# Minibinder design against a DndE family protein

The target is a DndE family protein from Erysipelotrichales, possibly a single domain of it.

Target sequence: MVQRIKISNKATDYLDKMQNKLHLSSKAAILRICISLSLNDSTLLNGTFLYDNNNGFDISLDTLFGDYSVFFEGLIKNHYKKEMTDKEYVEQVIGHIERGIVILYGEFATTNTTHELIKRLVDDYR

The site is mostly helical, combining nonpolar target residues such as I33, F71, I118 and V122 with polar ones such as R32, N40 and H115. The binder has 81 residues and reaches the site with three helices and their connecting loops.

Starting binder sequence: DEEEAERLREKLKEAKEEFKEKFKDYPDVDVVRDKLKEILDILDEIDEDDEEKIEELLEIKVQVNIIYNIKILMDKQLASN

This is the structural model for those sequences.
Amino acid sequence: MVQRIKISNKATDYLDKMQNKLHLSSKAAILRICISLSLNDSTLLNGTFLYDNNNGFDISLDTLFGDYSVFFEGLIKNHYKKEMTDKEYVEQVIGHIERGIVILYGEFATTNTTHELIKRLVDDYR
Amino acid sequence: DEEEAERLREKLKEAKEEFKEKFKDYPDVDVVRDKLKEILDILDEIDEDDEEKIEELLEIKVQVNIIYNIKILMDKQLASN
Repeated sequence: MVQRIKISNKATDYLDKMQNKLHLSSKAAILRICISLSLNDSTLLNGTFLYDNNNGFDISLDTLFGDYSVFFEGLIKNHYKKEMTDKEYVEQVIGHIERGIVILYGEFATTNTTHELIKRLVDDYR
Repeated sequence: DEEEAERLREKLKEAKEEFKEKFKDYPDVDVVRDKLKEILDILDEIDEDDEEKIEELLEIKVQVNIIYNIKILMDKQLASN
């Protein structure tokens, strides 16, 4: 079964702006970065980024994760140390996207060039 | 719980092996350092609008983030024991 997700209109607006500035043909690459940035945050998602009415960008989980599917699933499910239903997993994916887009857009909005953005992302792991 | 901790370690071990097979790198700190160096080397050579190279940099960064998160989860398991 192919699962699909939708994110908020606000997150979609940020995503569109970043995709346009970076000249990327695919939103999935940006979304994977966003999820990974959210996972670096040790704070568990507490519902703050889980919205009731997401009418924005729509993507399948297969397209979103590509070759990284097993890794993201394992990392997301192990954040909670509890078994997770398919619905809960999808909700966590959306939440990590929403949180990660805010994190990435914050870096994006304070940089002038793509070089500056990527170098800043590298430096965050020092 | 000790049984849950063992399941987590085994799952992470499987993830490390699958990463090695798909991306020909073992997820380790040395691999992270090498990939970060690769990003910086590519940045020194490209123009701001080289879309193909920018996408390549983002993919390398995703790999670094995955490796880092696997290492964090393993370290947390060791510390809790």

All structures and binding effects here come from computation, not experiment. Each candidate is built on and compared with the current lead, the best design so far.

Candidate 1. L58I and N69Q alter binder helix 3, where L58 rests on target I33, and N69 touches target L39 and L75 and hydrogen-bonds to N40. Predicted binding is improved, and this becomes the current lead. Both new residues keep those partners, while binder I66 gains target L75. A snugger fit is plausible, though neither replacement is tested alone.

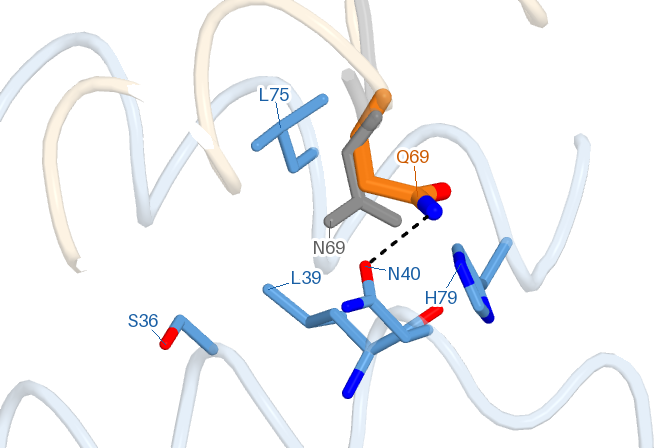
N69Q, with the old side chain in gray, the new one in orange, and target residues including L39, N40 and L75 in blue. In every panel, a dashed line is a polar contact in that particular model; the text goes by what most predictions agree on, which may be fewer bonds.

Candidate 2. K22Y replaces a lysine that grazes target D67, and E55Y a glutamate that skims target L24, S26 and A29. The pair is predicted to be very harmful. No reliable bound arrangement emerges; one or both rings may be too bulky for these margins.

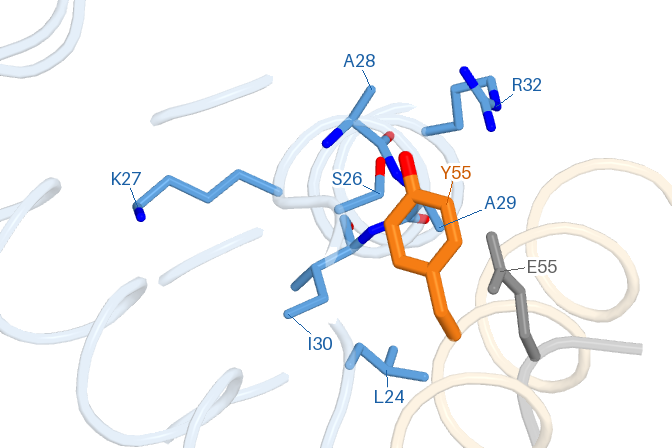
E55Y overlaid on the earlier design's pose, near target L24, S26 and A29.

Candidate 3. F19L changes a ring lying against target F71, while D44K and I67E change residues with no lasting target contact. Predicted binding is greatly reduced, and the binder cannot be placed with confidence. Losing aromatic packing could be responsible, as could new charges disturbing the binder's own fold.

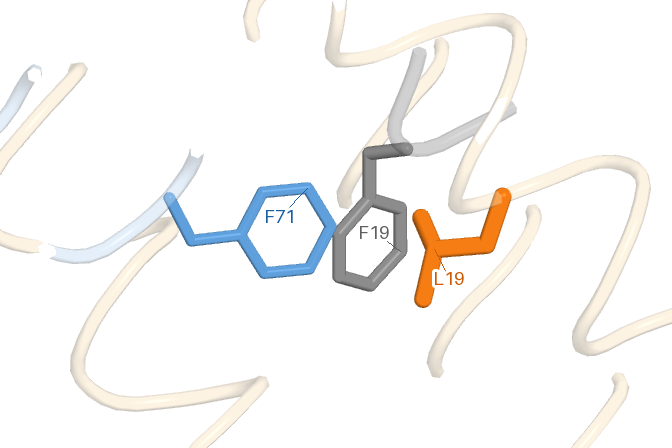
F19L beside target F71.

Candidate 4. L8R replaces a leucine touching target N78, and D50N a loop residue without a steady partner. Together they are predicted to be harmful. R8 only brushes target N78 and K81, and binder E48 loses its hold on target T114. The nearby D50N may unsettle that loop, but its effect is not isolated.

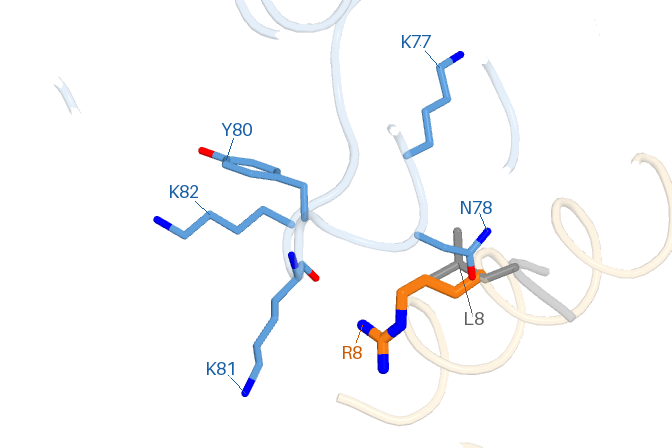
L8R near target N78 and K81.

Candidate 5. L43H, E48Y and Q63M come together. Binder L43 lies against target H115, I118 and K119, E48 hydrogen-bonds to target T113, T114 and H115, and Q63 to target Y68. Predicted binding is sharply reduced, with no dependable model of the complex. A more polar residue at 43 and loss of the carboxylate at 48 could both undermine the grip around target H115.

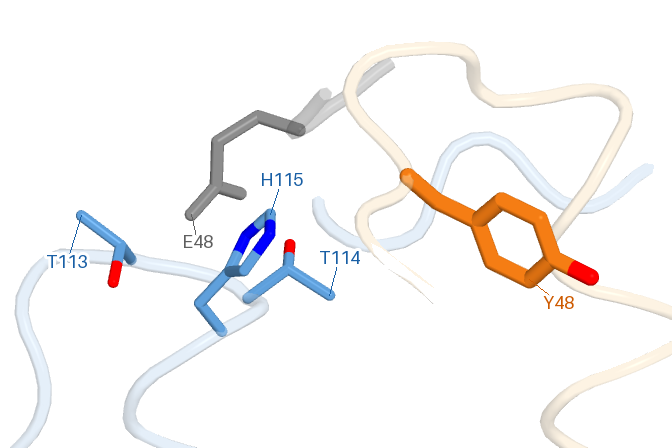
E48Y overlaid on the earlier design's pose, beside target T113, T114 and H115.

Candidate 6. L43Y changes the same leucine, and K61T shortens a lysine lying along target I33, L121 and Y125. This combination is predicted to be harmful. Y43 retains the leucine's partners, but T61 touches only target V122. Threonine probably cannot replace the packing of lysine's long hydrocarbon stem.

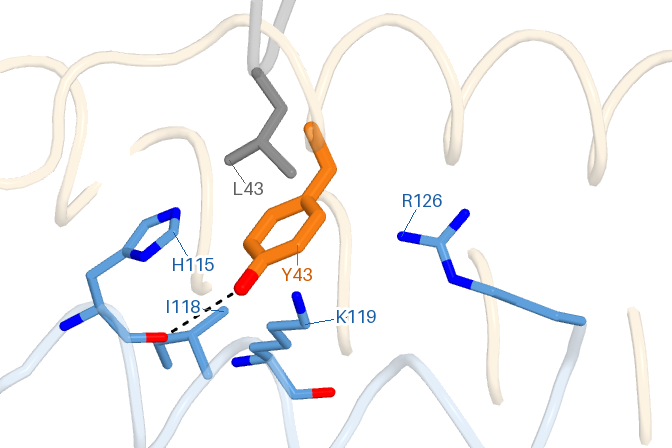
L43Y near target H115, I118 and K119, with the old binder overlaid on the new pose.

Candidate 7. I58V trims a residue on target I33, and E59N replaces a glutamate that forms a salt bridge with target R32 and a hydrogen bond with target Y68. Predicted binding is reduced. V58 still packs, against target A29 and I33, whereas N59 hardly reaches its partners, making the lost polar bonds the likelier cause.

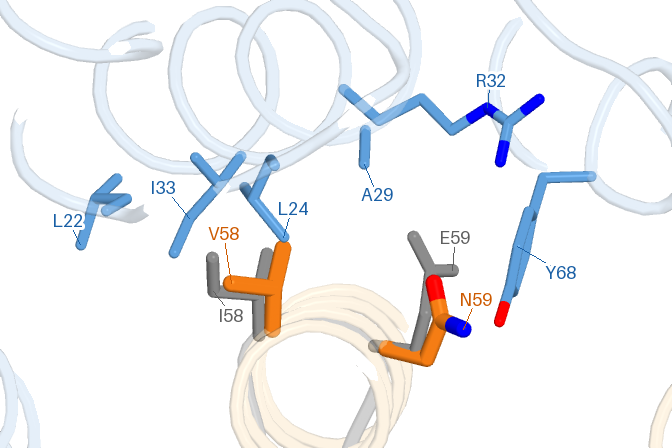
I58V and E59N with target A29, R32, I33 and Y68.

Candidate 8. I58M and Y68F change binder residues that touch target I33 and Y125, respectively. The replacements are predicted to be harmful. M58 reaches target L24 and I30 as well as I33, and F68 stays on Y125, so the contacts do not explain the loss.

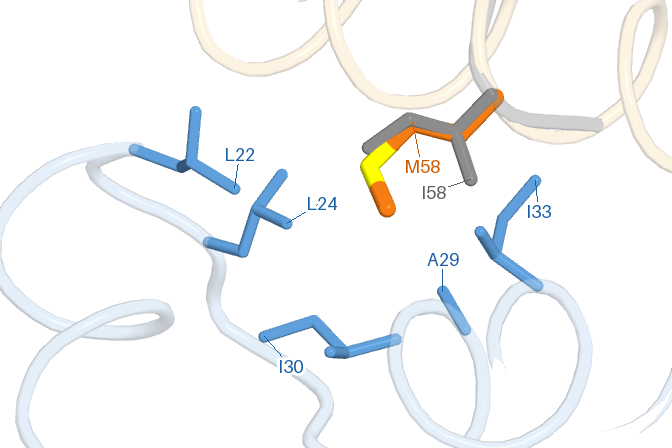
I58M among target L24, I30 and I33.

Candidate 9. L40F enlarges a leucine on target V122, and L43T shrinks the one on target H115, I118 and K119. Predicted binding is much reduced, and the binder's placement becomes uncertain. Crowding at 40 or lost nonpolar surface at 43 may keep helix 2 from seating.

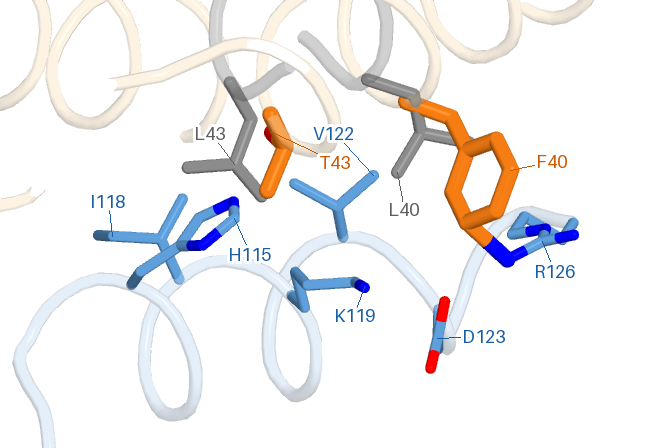
L40F and L43T facing target H115, I118, K119 and V122.

Candidate 10. I58W, at the contact with target I33, accompanies Y68F, at the contact with target Y125. They are predicted to be severely harmful, yielding no trustworthy bound structure. Only position 58 differs from candidate 8, which suggests that tryptophan is too large for a space that can still admit methionine.

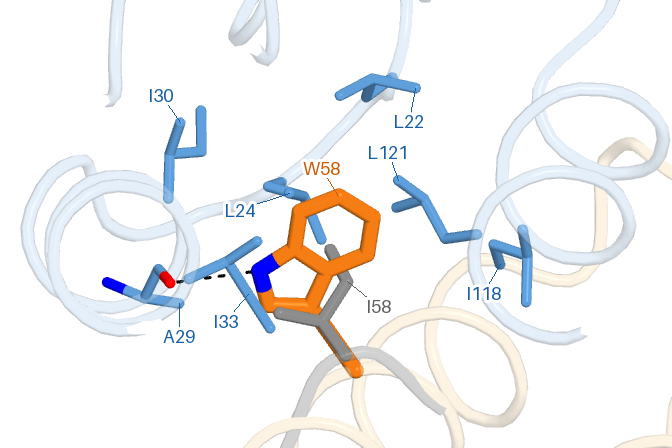
I58W amid target L24, I33, I118 and L121.

Candidate 11. D47S changes a loop residue just touching target H115, and L57V a leucine against target I118. The pair is predicted to be harmless, though no real gain, and the current lead stays. Both contacts persist, suggesting some tolerance for smaller side chains here.

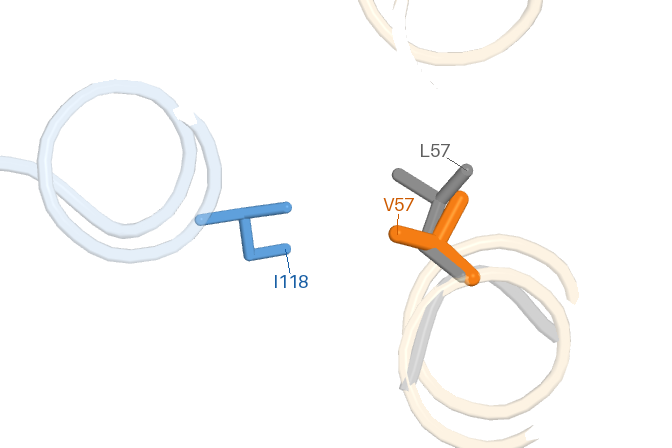
L57V next to target I118.

Candidate 12. In binder helix 1, E4N replaces a glutamate close to target E83, and A15L an alanine touching target F71. Predicted binding is greatly improved, and both replacements enter the current lead. L15 covers target V70, F71 and G74, while N4 has no steady contact. Added nonpolar packing and relief of like-charge repulsion may both contribute.

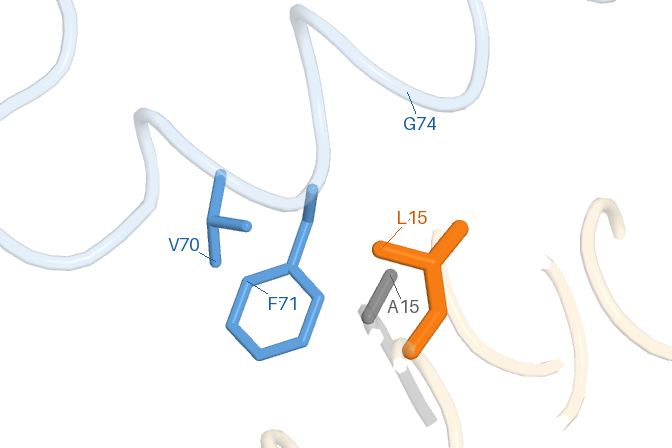
A15L with target V70, F71 and G74.

Candidate 13. E18D shortens a residue on target V70 and F71, I66V trims one on target Y68, F71 and L75, and L73F enlarges one grazing target L75 and N78. The set is predicted to be highly harmful. No convincing complex forms in the model, perhaps because packing around F71 thins or the new ring crowds the interface.

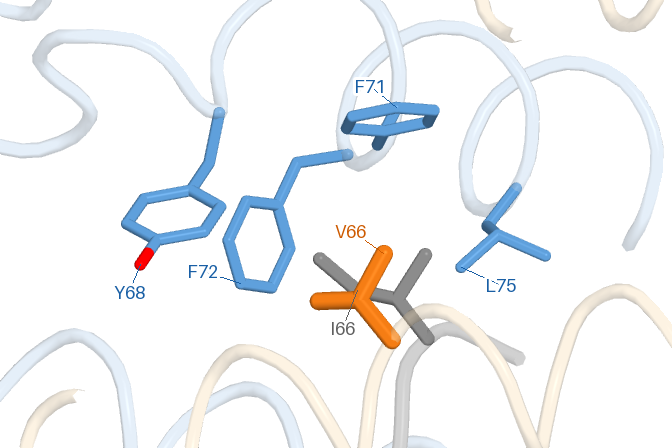
I66V facing target Y68, F71, F72 and L75.

Candidate 14. L8R returns, at the contact with target N78, alongside K61L, on target I33 and L121, and Q63K, at a hydrogen bond to target Y68. Predicted binding is improved, so all three carry forward in the current lead. R8 hydrogen-bonds to the backbone of target K81, L61 keeps both partners, and K63 touches target Y68 without the bond. Leucine may suit its nonpolar surroundings better than charged lysine, but the credit cannot be divided.

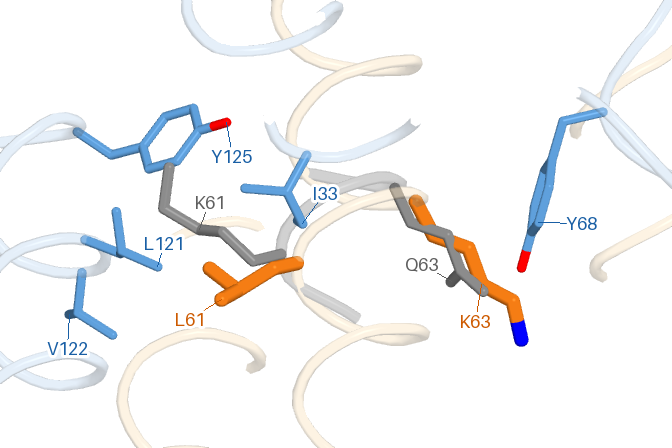
K61L and Q63K near target I33, Y68 and L121.

Candidate 15. L12Y alters a contact with target N78, F23V a ring on target Y68 and F71, and E59I the partner of target R32. Predicted binding is strongly reduced. The binder sits differently: Y12 meets target K77, V23 scarcely reaches F71, and I59 has no steady partner. Losing both aromatic packing and the salt bridge is a likely cause.

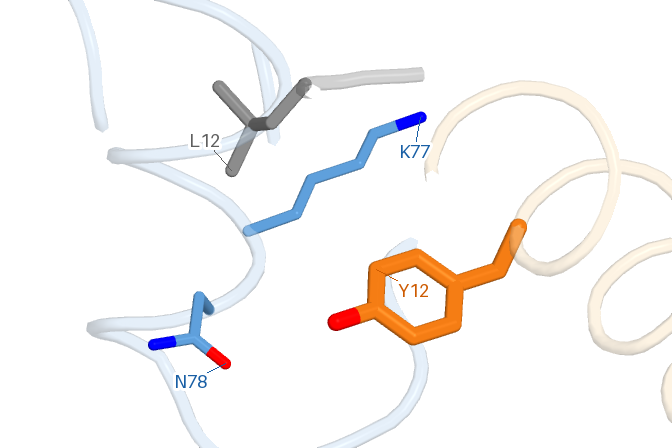
L12Y near target K77 and N78, with the old binder overlaid on the new pose.

Candidate 16. I60Y changes a binder residue without lasting target contact, and Y68K replaces the binder ring on target Y125. The result is predicted to be very harmful. K68 hydrogen-bonds to the backbone of target Y125 and R126, while binder E48 loses bonds to target T114 and H115. New polar contacts apparently do not compensate for the missing ring and loosened loop.

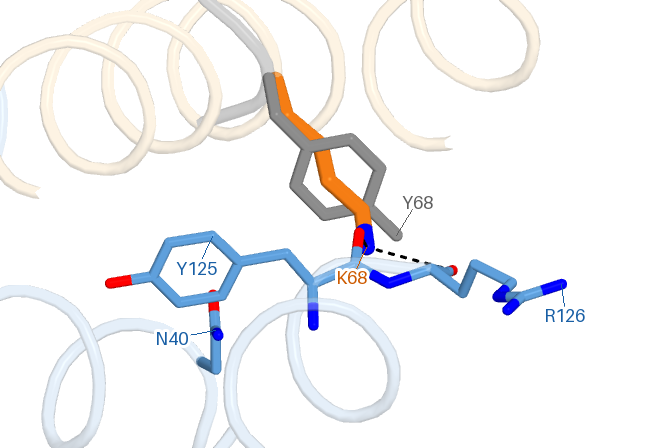
Binder Y68K with target N40, Y125 and R126.

Candidate 17. R8H replaces the arginine bonded to target K81, and L15W the leucine on target V70, F71 and G74. Predicted binding is reduced by a wide margin. H8 touches target K82 instead, and W15 trades target V70 for L75. The lost hydrogen bond or an oversized ring may compromise the fit of helix 1.

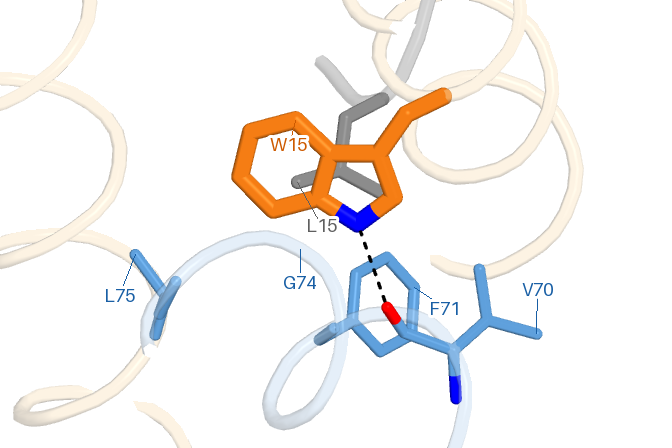
L15W beside target V70, F71, G74 and L75.

Candidate 18. I46M changes a residue whose backbone hydrogen-bonds to target H115, and E55D shortens one resting on target L24. Predicted binding is essentially unchanged, and the current lead stands. M46 packs against H115, D55 brushes target S25, and the binder gains bonds to target N78 while losing others to K81 and T114. These shifts may cancel out.

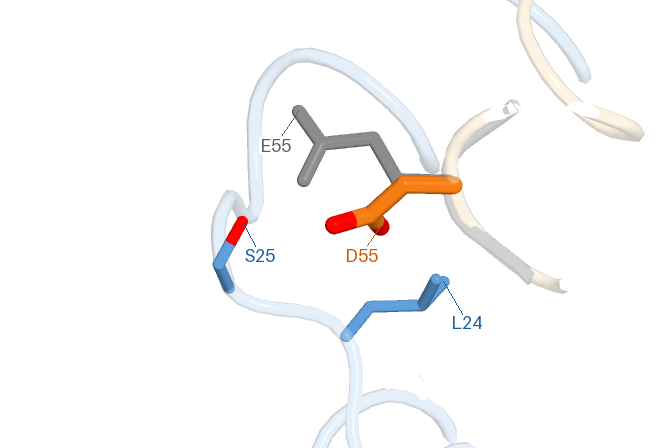
E55D near target L24 and S25.

The best design is candidate 14, carrying E4N, L8R, A15L, L58I, K61L, Q63K and N69Q. Its predicted binding is greatly improved over the start, and its interface is modelled with confidence.

Final binder sequence: DEENAERRREKLKELKEEFKEKFKDYPDVDVVRDKLKEILDILDEIDEDDEEKIEELIEILVKVNIIYQIKILMDKQLASN

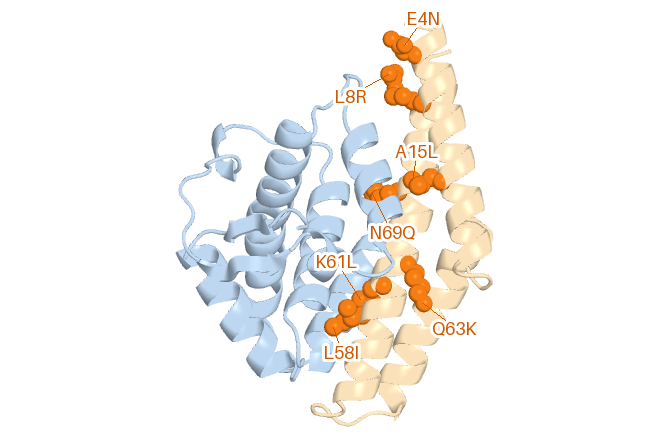
The final complex, with the target pale blue, the binder pale orange, and side chains that differ from the start as orange spheres.

The predictions favor closely fitted nonpolar side chains: binder L15, F19, F23 and I66 around target F71; binder I58, L61 and V62 against target I33; binder L40 and L43 along target V122 and I118; and binder Y68 on target Y125. They also favor polar anchors, with glutamate at 48 for target T114 and H115, glutamate at 59 for target R32, and amides at 65 and 69 for target S36 and N40.

Because replacements come in groups, preferences at single positions remain inferences. The predictions argue against tryptophan at binder 15 or 58, a short polar residue at 43 or 61, removing the rings around target F71, giving up either anchoring glutamate, and placing negative charge beside target E83.